User: Which surface of the Streptococcus site-specific tyrosine recombinase XerD-like protein does this nanobody cover?

Target: MTLPTTMTSSQKKLTDWLDDFLAHKRLSQNSQMNYRYDIKQFLEDVDNQLIFEKLRLYEQKLSTKSPAVKKRRQSTLNQFLWFLYREGVLDYAYKFHVASQASSPQLTKQPQLLDKSLFYADTSDTDGQLIALLMIELGLTPTEIARLDSERIDLEFGIIRLEKKDCVRIVKLPKPLVSCLEKKLVNTGYLFSHKGKPYSRQWYFKKLSAYLETIGLANETAQSLRTQYILGEKAAGKTAQEIAQQLGLKSAVTLEKYF

Starting nanobody: QVQLQESGGGLVQAGGSLRLSCTTSGRTDRIFEMSWFRQAPGEEREFVGAISRFNGKTYYADSVKGRFTISRDNAKNTFYLQMNSLKTEDTAVYYCAAIVFDPDSSTVSIQYWGQGTQVTVSS

The two are predicted to dock like this:
Amino acid sequence: MTLPTTMTSSQKKLTDWLDDFLAHKRLSQNSQMNYRYDIKQFLEDVDNQLIFEKLRLYEQKLSTKSPAVKKRRQSTLNQFLWFLYREGVLDYAYKFHVASQASSPQLTKQPQLLDKSLFYADTSDTDGQLIALLMIELGLTPTEIARLDSERIDLEFGIIRLEKKDCVRIVKLPKPLVSCLEKKLVNTGYLFSHKGKPYSRQWYFKKLSAYLETIGLANETAQSLRTQYILGEKAAGKTAQEIAQQLGLKSAVTLEKYF
Amino acid sequence: QVQLQESGGGLVQAGGSLRLSCTTSGRTDRIFEMSWFRQAPGEEREFVGAISRFNGKTYYADSVKGRFTISRDNAKNTFYLQMNSLKTEDTAVYYCAAIVFDPDSSTVSIQYWGQGTQVTVSS
């Protein structure tokens, strides 16, 4: 998990970054004043802490403002947050989506559910296949997949044990996936390893991309397969909270856009 | 559905031993795994060890292997953590946790937490 980071030794740098952002925008003096006002107010409201919880609370506060204020501030703040992401200050871009003046308030259309049987067809790329299956069937991240080994997979019950520093969860495997894991787990140790060590995150993305191309799904990604899992569980009647528990998330906030 | 109560924490000198207890009540028949976690001041909570129906095995974090032993007494609904050769870095609040999971009817487990018991290891 990469958080919006602690700029503790450089707390004043957010205001310095504001100056850099404004210089980058090449705005009229009047527009610069408006942008500065909006961004300063925002930074005060989040206590100069650009963390997910604070950003969500600010988004809720913004939703109560007049349409004109919402439109202006949302535009200004989204540009500032994107700038911070591009400059490496934030590990990910956060984008406010408050106003219903955009036609649909969330995804205009949800992706169509893929036919999971496509992922079980015979292939020479059995490692890429298994990575894709773990993502679409269980919603696992590359970090979680990298930790899987013979001690974290129980084929008798058809379950896996996923542990983080602060929690443990047990997840049931679909029976076809159990069969795929059986074939791979004839070797002890990590499910995927190079000389007894797990691969990097980049290795999983590369293997996944190569496999997906071979089955005609070159436009799919690790994130789109995780979305497939979420949408599939939603279609099965699960609530956002239930799916958050299945994914090991502390809250359902990041899943709200699918509901 | 499941309540957990830790006991047995306290102050102990380095190199000493301490046994923590976790008494379970409520729907204990569905407990699949019992585990210990700990949290030192200013740090994130971390896994210590577990006794589980998962692979029929006991699991330990690398930092405690060979020093800590997990056991249980089903007649008393009590789960133990025996801590030997204690080090100052073992100082933390220790939490008991229970994982409720039925492989025949559940897709994912639910984890319940106790309130914690303080362990302090002095040099």

Reply: It mainly covers a set of strands and adjoining loops, where hydrophobic side chains lie among charged ones. All structures and outcomes here are computed predictions, untested by experiment. Numbering runs sequentially along each chain, without an antibody scheme.

User: What happens with Phe54His in CDR2 and Asp102Ser in CDR3?

Reply: This variant scores above the start and becomes the incumbent, the design that further edits build on. The pose shifts: Phe54 lay against a broad patch including target Ile159 and Arg161, whereas His54 rests on target Phe157. Position 102 has no stable contact either way, but binder Ser106 gains a backbone hydrogen bond with target Lys172. Neither edit can be credited alone.

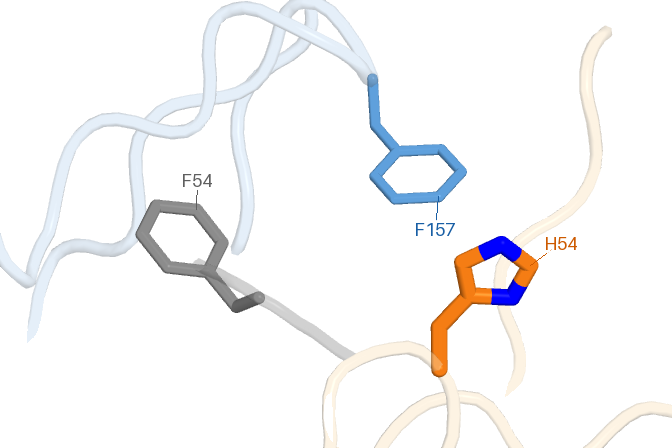
Phe54His beside target Phe157, with the old binder overlaid on the new pose, the old side chain gray, the new one orange and the target blue. The close-ups each come from a single predicted structure, whose polar contacts are dashed; a bond that most other predictions lack is treated as absent in the text.

User: And Glu33Gln in CDR1 with Ser106Thr in CDR3?

Reply: The pair scores far below the incumbent. Binder Glu33 formed a salt bridge with target Arg161, and Ser106 bonded to the backbone of target Lys172. No reliable pose emerges, so the new contacts are unknown. Losing the charge that pairs with arginine is a plausible cause, though threonine may contribute.

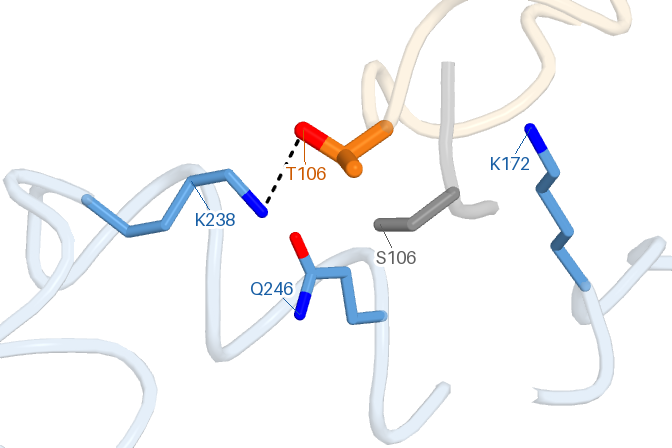
Ser106Thr with target Lys172, Lys238 and Gln246.

User: What about Val108Leu in CDR3?

Reply: It scores about level with the incumbent and is not kept. Leucine preserves the backbone hydrogen bond with target Ile170, and its longer side chain reaches both Ile170 and Lys172. Binder Ile99, Phe101 and Thr107 lose some packing, which may cancel the gain.

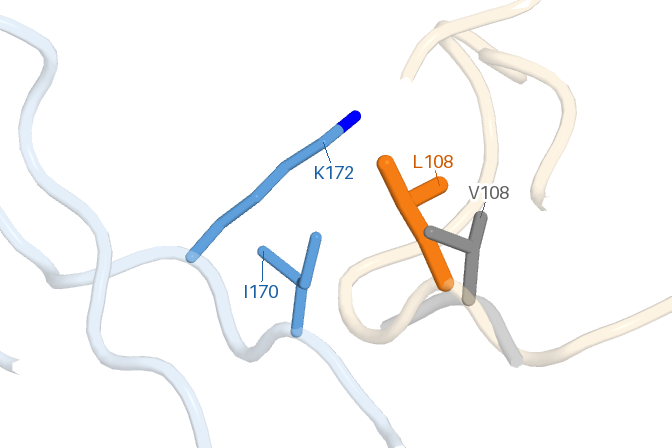
Val108Leu with target Ile170 and Lys172.

User: How does Glu33Asp fare with Ile110Asp in CDR3?

Reply: That variant scores below the incumbent. The shorter Asp33 retains the salt bridge to target Arg161 but no longer packs against it. Binder Ile110 only grazed target Val168, while Asp110 hydrogen-bonds to target Gln245, and binder Ser106 loses its backbone bond. Either the shorter reach or the added charge could be responsible.

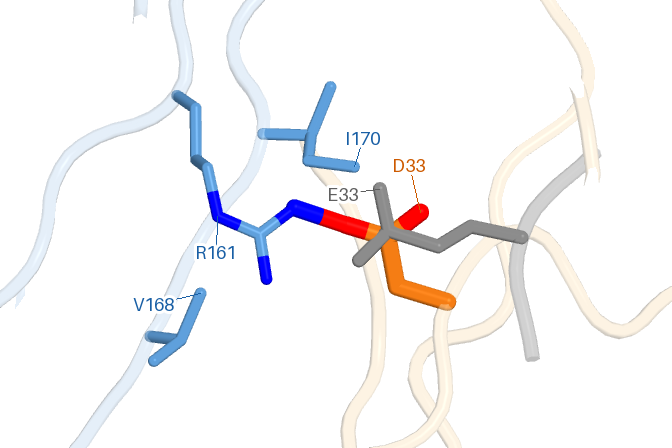
Glu33Asp with target Arg161, Val168 and Ile170.

User: Suppose CDR3 takes Phe101Tyr and Ser106Pro.

Reply: Together they score below the incumbent. Phe101 sat against target Ile159 and Ile170, but Tyr101 merely brushes target Lys172. Pro106 keeps the backbone bond with Lys172 and adds contact with target Gln246. Lost hydrophobic packing may explain the drop, although the edits' effects cannot be separated.

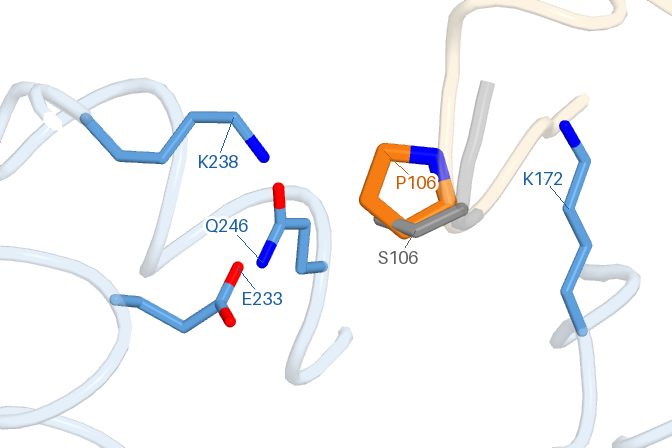
Ser106Pro with target Lys172, Glu233, Lys238 and Gln246.

User: What about Val108Leu together with Ser109Thr?

Reply: This combination scores above the incumbent, and both edits carry forward. Leu108 again adds packing against target Ile170 and Lys172, while binder Ser102 and Ser105 gain hydrogen bonds from their backbones to Lys172. Ser109 rested on target Arg169, whereas Thr109 only skims target Val168, Arg169 and Gln245. Since leucine alone made little difference, threonine appears to help in its company, though its sparse contacts do not show how.

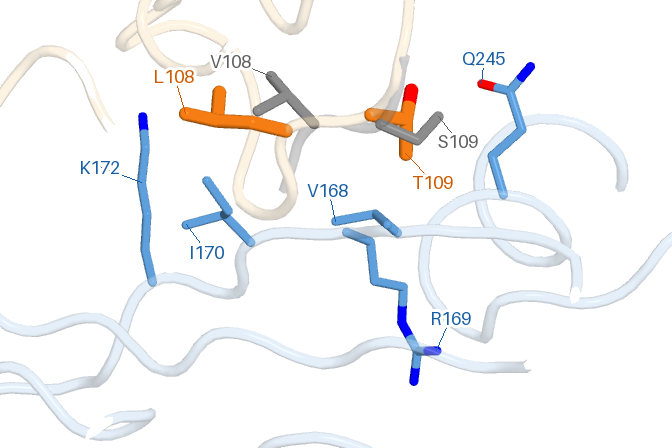
Val108Leu and Ser109Thr with target Val168, Arg169, Ile170, Lys172 and Gln245, the old binder overlaid on the new pose.

User: What does Ser105Ala do in CDR3?

Reply: It scores roughly the same as the incumbent, so serine stays. Both residues bond to target Lys172 through their backbone, which suggests the hydroxyl is dispensable.

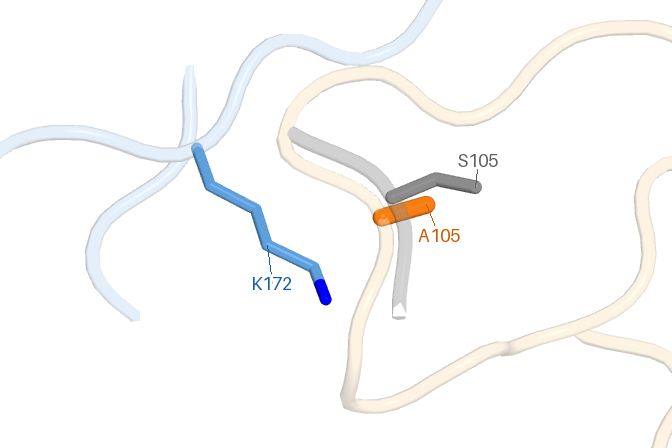
Ser105Ala with target Lys172.

User: And Ser105Glu?

Reply: Glutamate scores below the incumbent. The backbone bond to target Lys172 survives, so the contacts leave this unexplained. Given that alanine is tolerated, extra bulk or negative charge may suit the loop poorly.

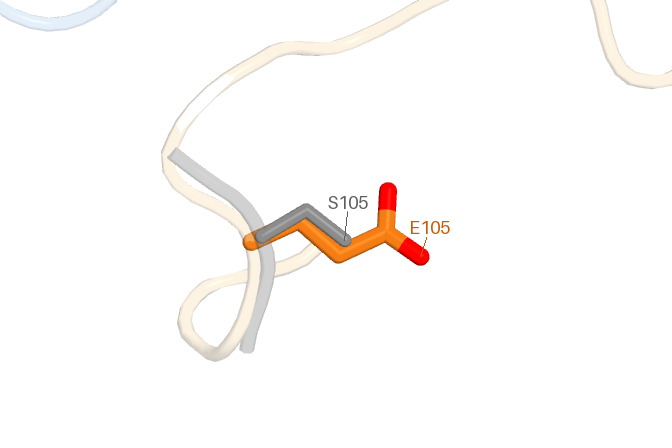
Ser105Glu, with no target residue near enough to draw.

User: How about Tyr59Glu in CDR2?

Reply: It scores far below the incumbent. Tyr59 hydrogen-bonded to the backbone of target Glu151 and lay against Glu151 and Arg161. Glu59 still touches Arg161 and forms a salt bridge with target Arg152, but loses its hold on Glu151. The new charge pair apparently cannot replace a ring that packs while holding a hydrogen-bond donor in place.

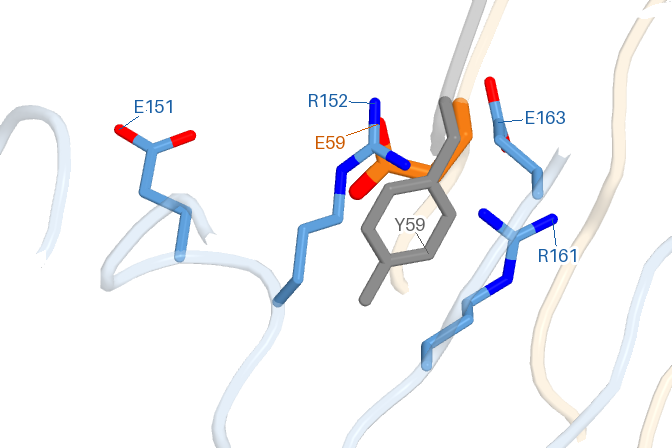
Tyr59Glu with target Glu151, Arg152, Arg161 and Glu163.

User: What comes of Leu108Tyr?

Reply: The variant scores below the incumbent. Tyrosine keeps leucine's backbone bond with target Ile170 and its packing against Ile170 and Lys172, but binder Ser102 loses its bond to Lys172. The larger ring may disturb the neighboring loop.

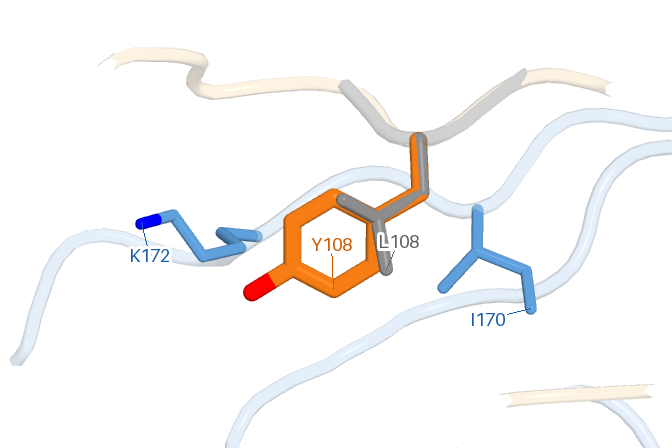
Leu108Tyr with target Ile170 and Lys172.

User: And Asp104Glu in CDR3?

Reply: That edit scores far below the incumbent. Asp104 only grazed target Lys172, and Glu104 finds no lasting partner. The pose shifts, costing binder Glu46 its salt bridge with target Lys165, and binder Ser102 and Ser105 their bonds to Lys172. With the charge unchanged, the extra length probably unsettles how the loop sits.

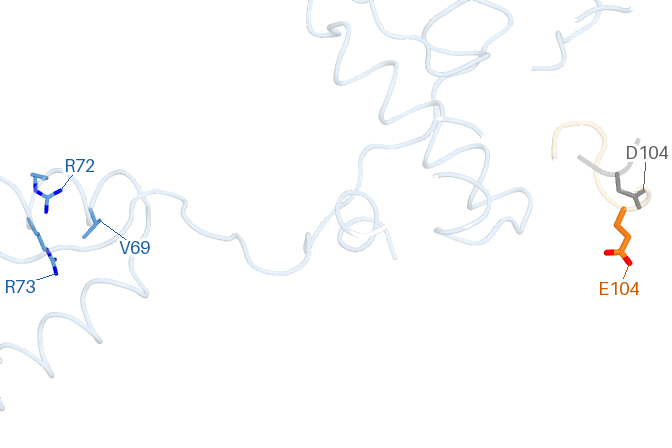
Asp104Glu with target Val69, Arg72 and Arg73.

User: What happens with Ser102Trp?

Reply: Tryptophan scores below the incumbent. Serine's backbone bonded to target Lys172, while Trp102 makes no consistent target contact. Its bulk may keep the loop from presenting that backbone group.

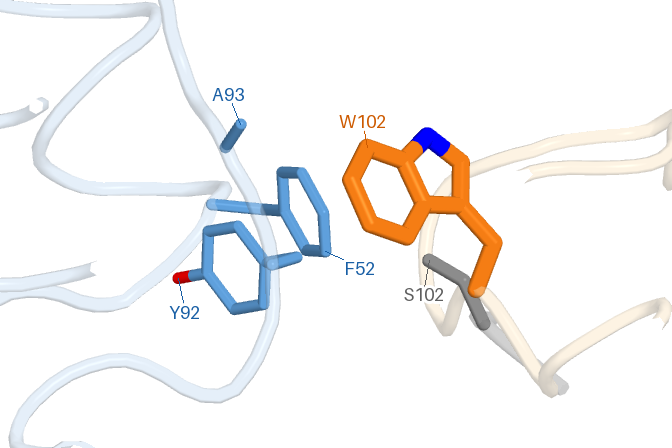
Ser102Trp with target Phe52, Tyr92 and Ala93, the old binder overlaid on the new pose.

User: How does Phe101Tyr do by itself?

Reply: It scores above the incumbent and takes its place. In this background Phe101 rested on target Phe157. Tyr101 keeps that contact, adds packing with target Met33, Asn34 and Lys172, and hydrogen-bonds to target Asn30 and Asn34. Binder Asp29 also gains a salt bridge with target Lys40. The hydroxyl plausibly ties the ring to the polar side chains of a target helix. Its earlier showing may reflect the accompanying proline or the different residues then at 108 and 109.

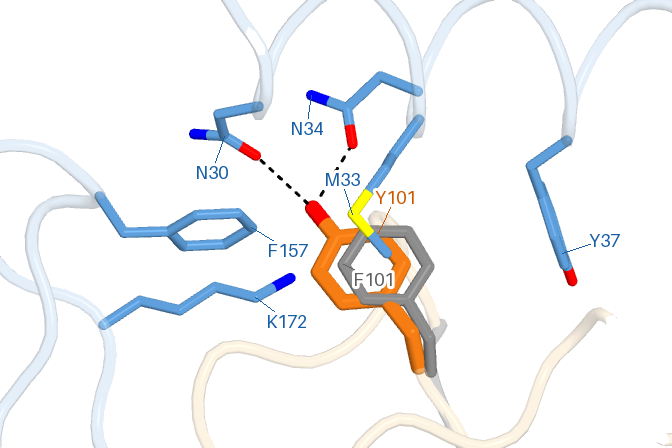
Phe101Tyr with target Asn30, Met33, Asn34, Tyr37, Phe157 and Lys172.

User: What about Phe32Tyr in CDR1 with Ser102Gly?

Reply: These score far below the incumbent. Phe32 nestled among target Met33, Phe157, Ile159 and Ile170, whereas Tyr32 retains only Phe157 and Ile170. Gly102 loses the backbone bond to target Lys172, and salt bridges to target Lys40, Glu44 and Lys165 disappear. A hydroxyl in a hydrophobic patch, a more flexible loop, or both could be the cause.

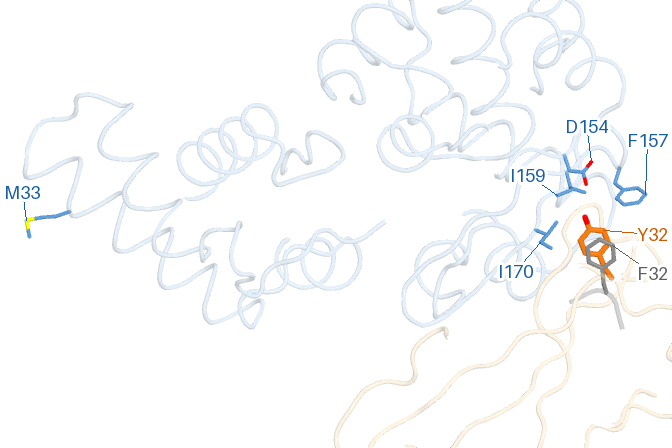
Phe32Tyr with target Met33, Asp154, Phe157, Ile159 and Ile170.

User: Which design is best overall?

Reply: The incumbent carrying Phe54His, Phe101Tyr, Asp102Ser, Val108Leu and Ser109Thr. It scores far above the start, with a confidently predicted interface.

Its sequence: QVQLQESGGGLVQAGGSLRLSCTTSGRTDRIFEMSWFRQAPGEEREFVGAISRHNGKTYYADSVKGRFTISRDNAKNTFYLQMNSLKTEDTAVYYCAAIVYSPDSSTLTIQYWGQGTQVTVSS

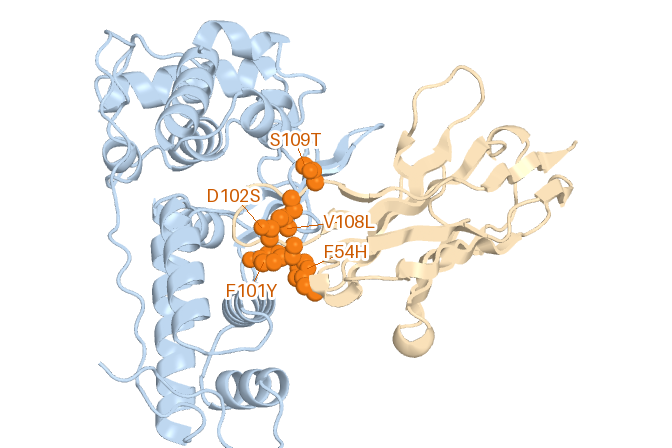
The final complex, with the target pale blue, the binder pale orange and side chains that differ from the start as orange spheres.

User: So what does this target want from a binder?

Reply: The predictions favor hydrophobic packing around target Phe157, Ile159 and Ile170, bordered by well-placed polar contacts. Binder Phe32 covers that patch, and Leu108, accompanied by Thr109, meets it at Ile170. The CDR3 backbone bonds along target Ile170 and Lys172.

Tyrosine is favored where it can both pack and hydrogen-bond, as binder Tyr59 does at target Glu151 and Tyr101 does at the helix bearing target Asn30 and Asn34. Binder His54, never assessed alone, similarly touches target Phe157 and bonds to target Asp154. Acidic residues meet the target's basic ones: binder Glu33 pairs with Arg161, Glu46 with Lys165 and, in the final model, Asp104 with Arg72 and Arg73.

The predictions favor small residues at binder positions 102 and 105, and disfavor tryptophan at 102, tyrosine at 108 and glutamate at 59, 104 or 105. Replacing Phe32 or Glu33, or introducing Gly102, Pro106, Thr106 or Asp110, also looks risky, though that evidence comes only from paired edits.